Target, an HPt domain-containing protein from Paracoccaceae: MKRKGNEALRPVVQLRTIEPVKVQEETIAALYAQLGPKAAERLLLNAVEELANTLVAMEAAVAGNDLPGLNAAIGSLVPLARKVGLGALEGVAHDLRTCMKRGDDIAAQAVLARILRLGDRSLSKISNIEDMRG

Starting design, an 87-residue minibinder: SLKLKILNLALESVQEFADAEEKNEETIDKIIESLRKDLKDEGVSEDLTEEVLKEVKEALRKVAKGKSPSVADRDLIKALMKIFKKN

Computed backbone of the complex, before any changes:
């Protein structure tokens, strides 16, 4: 069976070609300027760990049908994304909250899948911060 | 900056393996030796290098068994952060 979105079944190409996730360089530069290199690195390391934990928690909440857990994970994700300049991820976290308030389960599933993809790519991007030191 | 660089190199190793034509122990060994060299070039101590390589090697073996590279990345980050907190 062929569908228009035949690439939707297996985004293997996307996994092999990491799509760029934009980190706001001005936000990162401000962290280094305000905190100094050691404190900024510590914040970024903590952010990477928090993001990984949050993504795991979101998947677990969905699997367990744990709506309070999912809401808590969204609440953690928004300020985290803002702190390190992950504007796209922050935006989709807000979209998920809106979909859930509206009771739009189909849209919520789609937005959640996007959050997981963007989040995983953001883990890679933050760890590669040397390309963003200006 | 060194801990972030270690994370970056480790995640690149997982991606390199995910892209490899053959996902066998020989490919894992080549990637691990390349990572060992990169960590040494960055000035990472021998003890920390071996801890990192152990976790990356376990992650690559799980990807070889079908684990998603994205899920392997999350688990690897968590494992590496535990190592960093010990040191």
């Amino acid at each position: 069976m062929k569908r228009k979105g035949n690439e939707a079944l297996r985004p293997v190409v996307q996994l092999r070609t990491i799509e760029p996730v934009k980190v706001q360089e001005e936000t990162i530069a401000a962290l280094y300027a305000q905190l100094g290199p050691k404190a900024a690195e510590r914040l970024l390391l903590n952010a990477v760990e928090e993001l990984a934990n949050t993504l795991v928690a979101m998947e677990a909440a969905v699997a367990g049908n744990d709506l309070p857990g999912l809401n808590a994970a969204i609440g953690s994700l928004v300020p985290l994304a803002r702190k390190v300049g992950l504007g796209a991820l922050e935006g989709v976290a807000h979209d998920l909250r809106t979909c859930m308030k509206r009771g739009d389960d189909i849209a919520a599933q789609a937005v959640l899948a996007r959050i997981l993809r963007l989040g995983d790519r953001s883990l890679s991007k933050i760890s590669n911060i040397e390309d963003m030191r200006g | 900056s060194l801990k972030l660089k270690i994370l970056n190199l480790a995640l690149e190793s997982v991606q390199e393996f995910a892209d490899a034509e053959e996902k066998n122990e020989e490919t894992i060994d080549k990637i691990i030796e390349s990572l060992r060299k990169d960590l040494k070039d960055e000035g990472v101590s021998e003890d920390l290098t071996e801890e990192v390589l152990k976790e990356v090697k376990e992650a690559l073996r799980k990807v070889a068994k079908g684990k998603s590279p994205s899920v392997a990345d999350r688990d690897l980050i968590k494992a590496l952060m535990k190592i960093f907190k010990k040191n």

The site lies on the target's helices, where nonpolar residues such as Leu45, Val48, Ala52, Val56 and Leu123 are bordered by acidic ones, including Glu41, Glu49, Glu59 and Asp120. The binder meets it with helices 1 and 4. All structures are computed rather than measured, and each change in binding reflects how a structure prediction model scores the variant's interface. Substitutions are in the binder, and each variant is built from and compared with the best design so far, initially the starting design.

Q15F/D19T is inferior by the score. Neither original helix 1 residue holds a steady contact, nor does Thr19. Phe15 rests against target Leu15, Arg16 and Thr17, outside the helical site, and binder Asp73 gains a salt bridge to Arg16. These added contacts do not explain the decline.

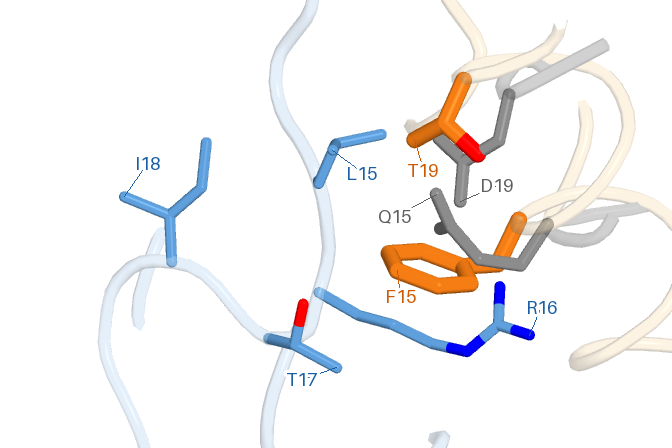
Q15F/D19T near target Leu15, Arg16 and Thr17, with old side chains gray, new ones orange and target residues blue. Here and below, any dashes link polar atoms that lie close in one sampled model; some don't hold up in repeat predictions, and the text doesn't count them.

The K5N/N8Q variant scores as inferior. In helix 1, Asn5 only grazes target Glu130, as Lys5 does. The longer Gln8 hydrogen-bonds to target Asn128 but loses Asn8's packing on Ser127. That loss, or removing a positive charge near an acidic patch, may be responsible.

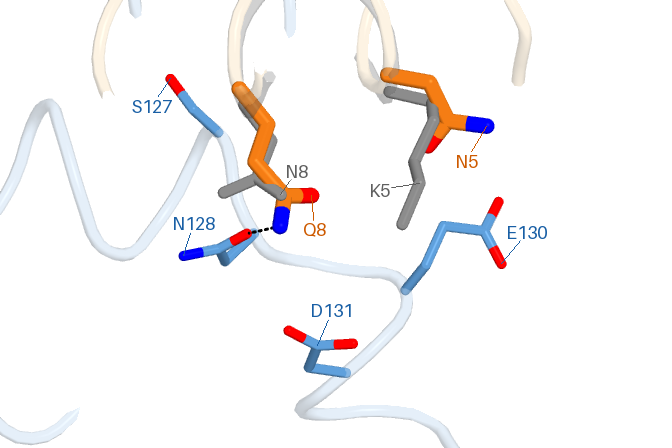
K5N/N8Q with target Ser127, Asn128, Glu130 and Asp131.

By the score, D19N/R74E is far inferior, and no reliable pose is predicted. Arg74 in helix 4 normally lies against target Leu55 and Val56 and forms salt bridges with Glu59 and Asp120. A glutamate would face those acids with like charge, a likelier cause than the change at noncontacting position 19.

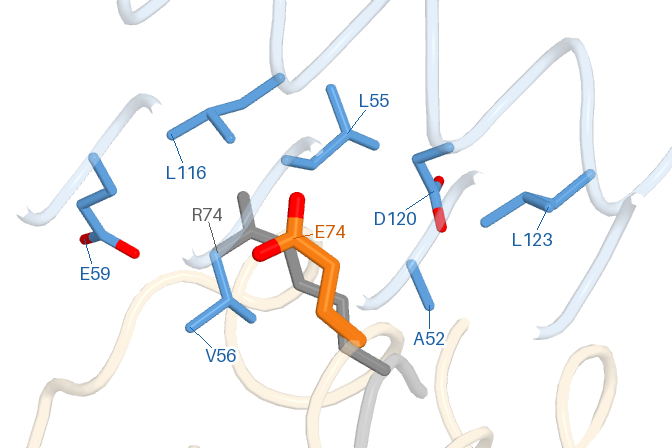
R74E among target Leu55, Val56, Glu59 and Asp120.

K5H/D19Y gives an inferior score and an uncertain pose. Lys5 scarcely reaches target Glu130 and Asp19 has no steady partner, so the original contacts say little about why.

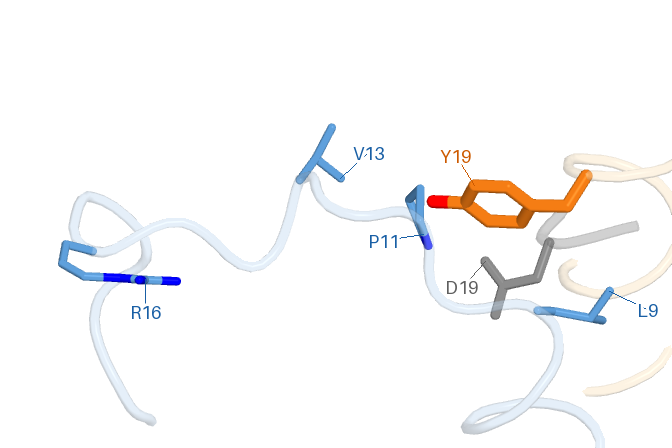
D19Y with target Leu9, Pro11, Val13 and Arg16.

L2K/Q15M leaves the score essentially unchanged. Leu2's backbone hydrogen bond to target Glu41 gives way to a glancing contact from Lys2, while binder Ser1 trades its own backbone bond to Glu41 for another hydrogen bond and packing. Met15 finds no steady partner. The binder's N-terminus seems to tolerate rearrangement.

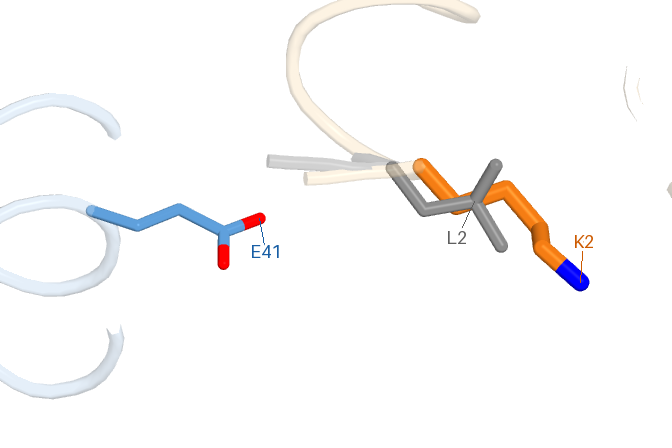
L2K beside target Glu41.

Q15M/K85R also scores on a par with the starting design. Arg85, in helix 4, preserves Lys85's salt bridge to target Glu49, and Met15 again makes no lasting contact. Either basic side chain appears to suit this acid.

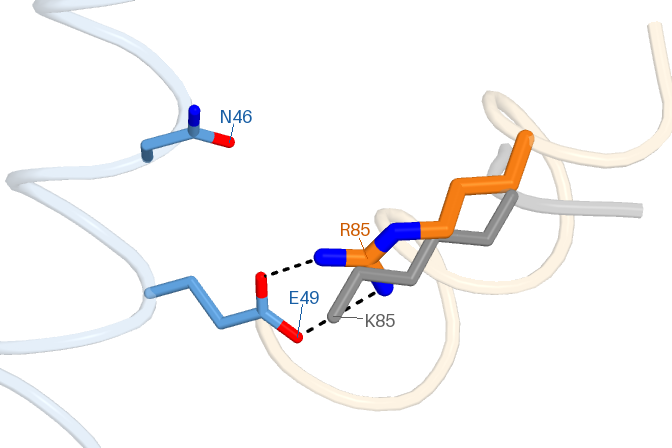
K85R with target Asn46 and Glu49.

N8P/S70W is inferior by the score, with no dependable pose. Asn8 ordinarily touches target Ser127 and Asn128, and Ser70 in helix 4 sits against Asp120. Proline could disrupt helix 1, and tryptophan may be too bulky for the serine's place.

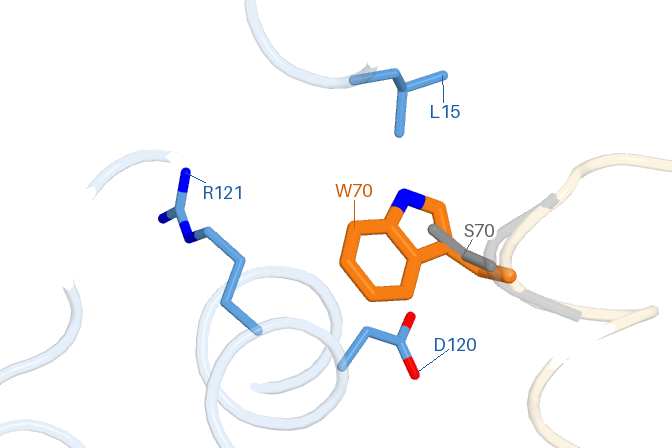
S70W overlaid on the earlier design's pose, near target Leu15, Asp120 and Arg121.

The score for I77T/F84D is far inferior, and the binder cannot be placed with confidence. Ile77 fits against target Val48, Ala52 and Leu123, a nonpolar patch that the smaller, polar threonine would cover poorly. Phe84 has no steady target contact, but an aspartate there might destabilize helix 4.

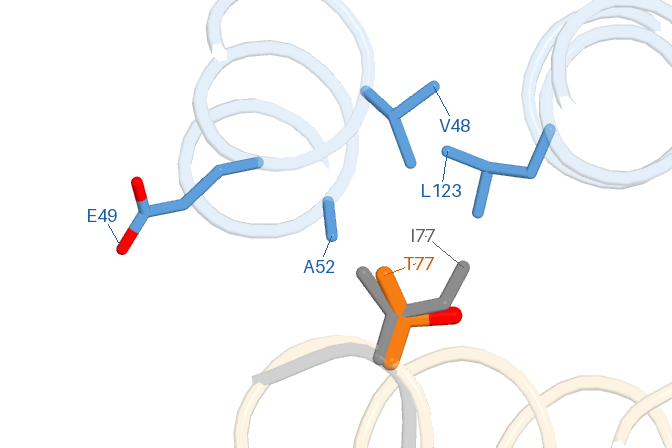
I77T overlaid on the earlier design's pose, with target Val48, Glu49, Ala52 and Leu123.

K3Y/L7E proves inferior by the score and yields no trustworthy pose. In helix 1, Lys3 leans on target Leu45, while Leu7 brushes Leu45, Val48 and Ser127. A carboxylate beside this largely nonpolar surface is plausibly costly, though the tyrosine may contribute.

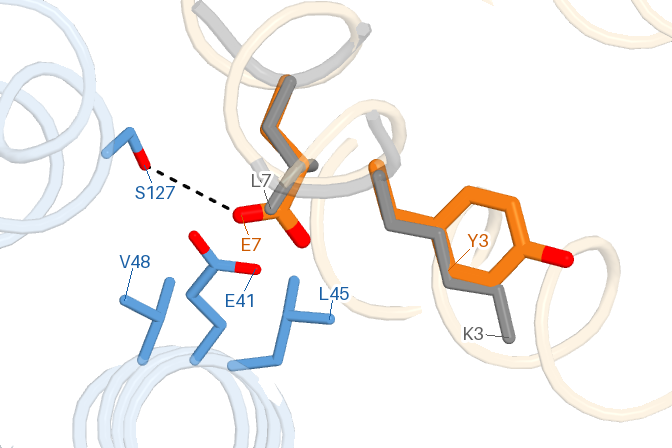
K3Y/L7E with target Glu41, Leu45, Val48 and Ser127.

With D19L/S70A, the score is inferior. Leu19 has no steady contact, and Ala70 still rests on target Asp120, but without a hydroxyl to offer the acid. Binder Asn8 even gains a hydrogen bond to target Asn128, so the contacts leave the result unexplained.

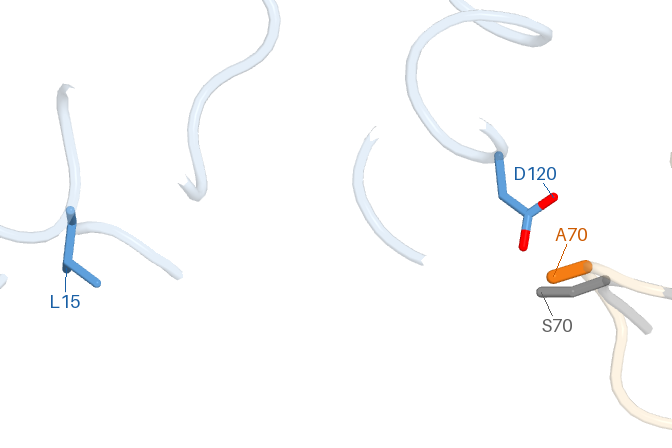
S70A with target Leu15 and Asp120.

N8Y/R74F is far superior by the score and becomes the best design so far. Tyr8 retains Asn8's packing on target Ser127 and Asn128. Phe74 gives up the salt bridges to Glu59 and Asp120, keeps Leu55 and Val56, and also lies against Ala52, Leu116, Gly119, Asp120 and Leu123. Nearby, binder Ser70 now touches Leu116 and hydrogen-bonds to Asp120. The pattern suggests a mostly hydrophobic pocket that a ring fills better than an arginine, although this variant does not separate the two substitutions.

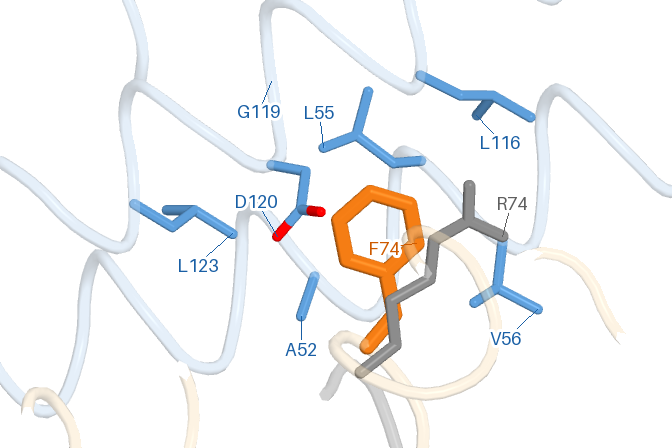
R74F among target Ala52, Leu55, Val56, Leu116, Gly119, Asp120 and Leu123.

Against this new best, Y8F/E12K is far inferior by the score. Phe8 keeps target Ser127 but loses Asn128, and binder Phe74 slips off Val56. In helix 1, Glu12's faint contact with target Arg121 disappears with Lys12. The missing hydroxyl or the new positive charge near Arg121 could each matter.

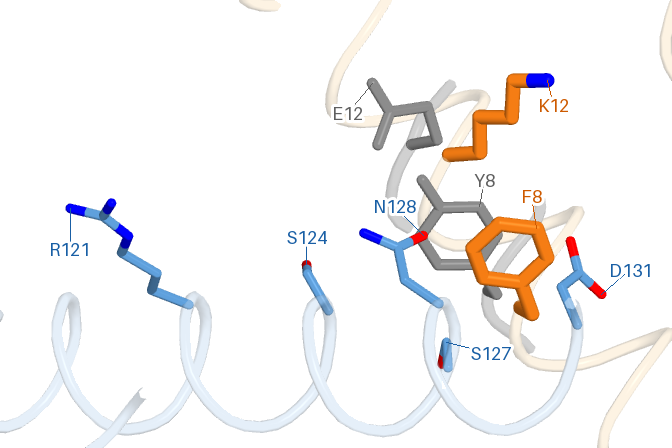
Y8F/E12K with target Arg121, Ser127 and Asn128.

S70T/K85L likewise scores as far inferior. Thr70 still touches target Leu116 and Asp120 but lacks the serine's hydrogen bond, and Leu85 forfeits the salt bridge to Glu49. Helix 4 thus loses a polar link at each end of its contact surface, and either loss may be important.

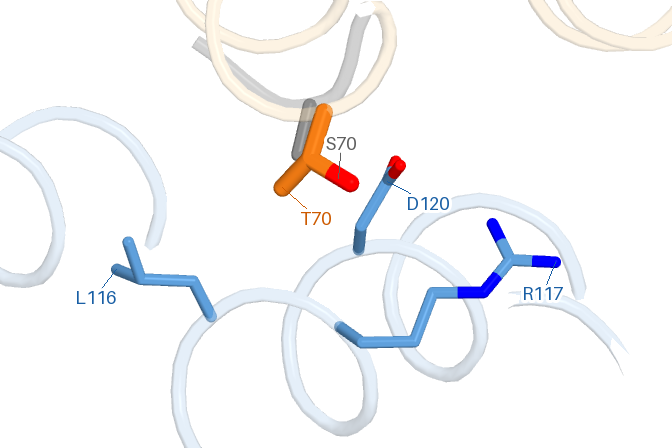
S70T with target Leu116, Arg117 and Asp120.

L7I/K78R, superior by the score, is carried forward as the best design so far. Ile7 settles against target Ser127, which Leu7 only skims. In helix 4, Lys78 touches just Asn53, whereas Arg78 hydrogen-bonds to it and also lies along Ala52 and Val56. Closer packing at either position could account for the gain, which comes despite binder Leu4 leaving target Glu41.

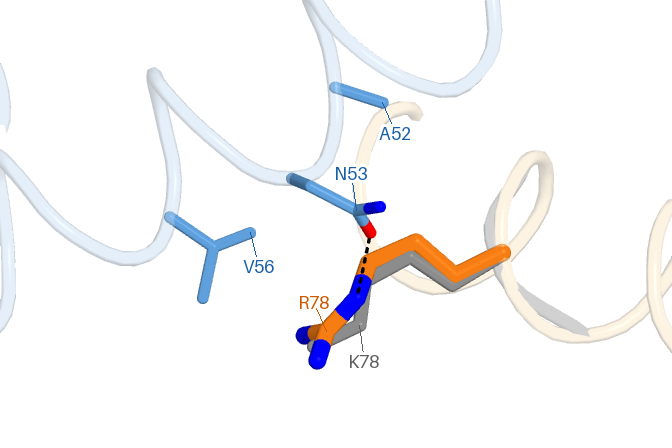
K78R with target Ala52, Asn53 and Val56, the old binder overlaid on the new pose.

K3E/V44A makes no appreciable difference to the score. Glu3 rests on target Leu45 as Lys3 does, suggesting that this contact depends little on charge. Binder position 44, in a loop, has no steady target contact with either side chain.

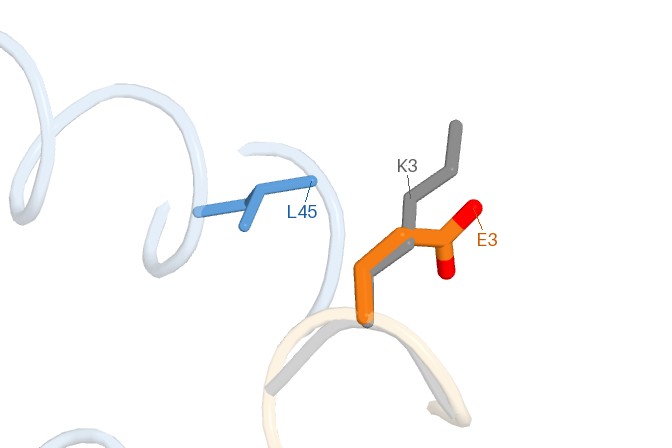
K3E beside target Leu45.

For Y8N/R78Q, the score is about level with the best design so far. Asn8 touches target Ser127 and Asn128 and hydrogen-bonds to the former. Gln78 keeps the hydrogen bond to Asn53 without the arginine's packing. Unless the two changes offset each other, neither Tyr8 nor Arg78 is essential, which points indirectly to Phe74 as the main source of the earlier large gain.

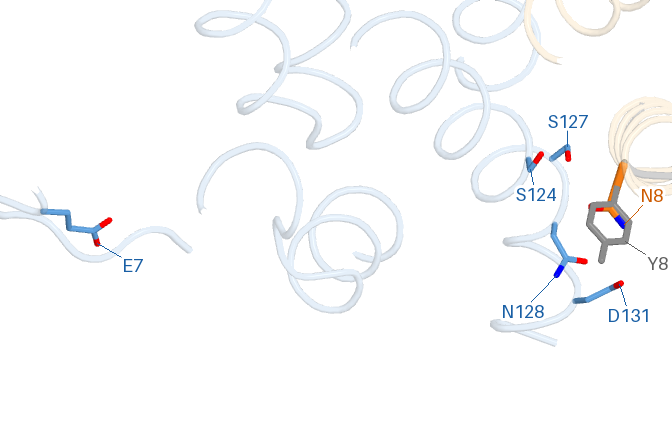
Y8N with target Ser124, Ser127, Asn128 and Asp131.

L11F/R78N comes out inferior by the score. In helix 1, Phe11 adds target Leu123 to Leu11's contact with Ser124. Asn78 still hydrogen-bonds to Asn53 but leaves Ala52 and Val56. Since Gln78 loses the same packing in a variant that holds its score, the bulkier Phe11 or asparagine's poor helix propensity may be the cause.

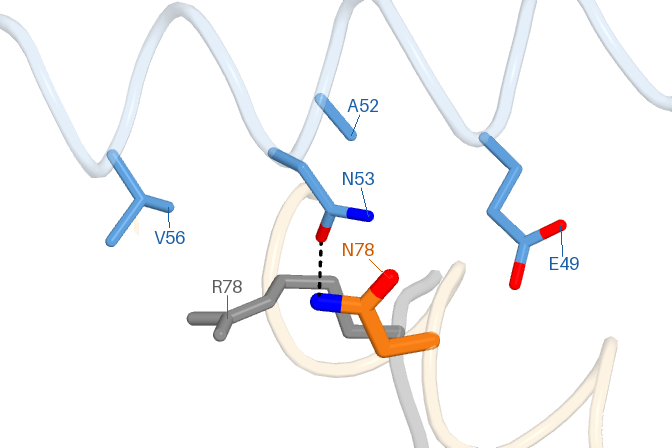
R78N with target Glu49, Ala52, Asn53 and Val56.

I7N/Y8L is far inferior by the score, and the pose shifts. Asn7 hardly reaches target Ser127, Leu8 holds neither Ser127 nor Asn128, and binder Leu11 comes away from Ser124. Helix 1 appears to lose its hold on this polar stretch.

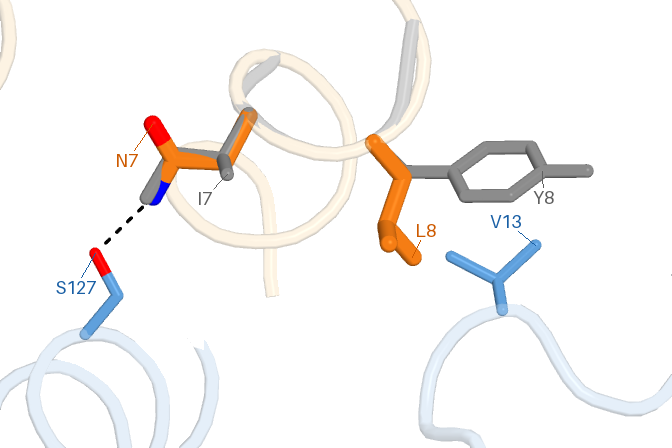
I7N/Y8L with target Val13 and Ser127, the old binder overlaid on the new pose.

The best design overall carries L7I/N8Y/R74F/K78R, has a confidently predicted interface, and is far superior to the starting design by the score: SLKLKIIYLALESVQEFADAEEKNEETIDKIIESLRKDLKDEGVSEDLTEEVLKEVKEALRKVAKGKSPSVADFDLIRALMKIFKKN

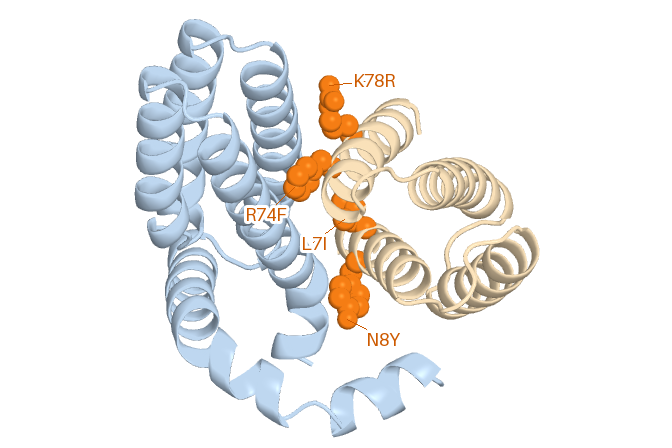
The final complex, with the target pale blue, the binder pale orange and the side chains that differ from the start as orange spheres.

For this target, the predictions favor a hydrophobic center on binder helix 4. Phe74 occupies the pocket lined by target Ala52, Leu55, Val56, Leu116 and Leu123, Ile77 covers Val48, Ala52 and Leu123, and Met81 lies on Leu45 and Glu49. Around that center they favor polar partners: a serine at 70 for target Asp120, arginine or glutamine at 78 for Asn53, and lysine or arginine at 85 for Glu49. On helix 1, they favor a nonpolar residue such as isoleucine at 7, and tyrosine or asparagine at 8, where a polar group accompanies contact with both target Ser127 and Asn128.

Features to avoid, with the caveat that each is tested alongside another substitution, include an acid at 74, polar residues at 7 or 77, purely nonpolar residues at 8 or 85, lysine at 12 and replacement of Ser70. Binder positions 2, 15 and 44 tolerate some change without a gain in predicted binding, and every variant that alters Asp19 is inferior by the score, for reasons its contacts do not reveal.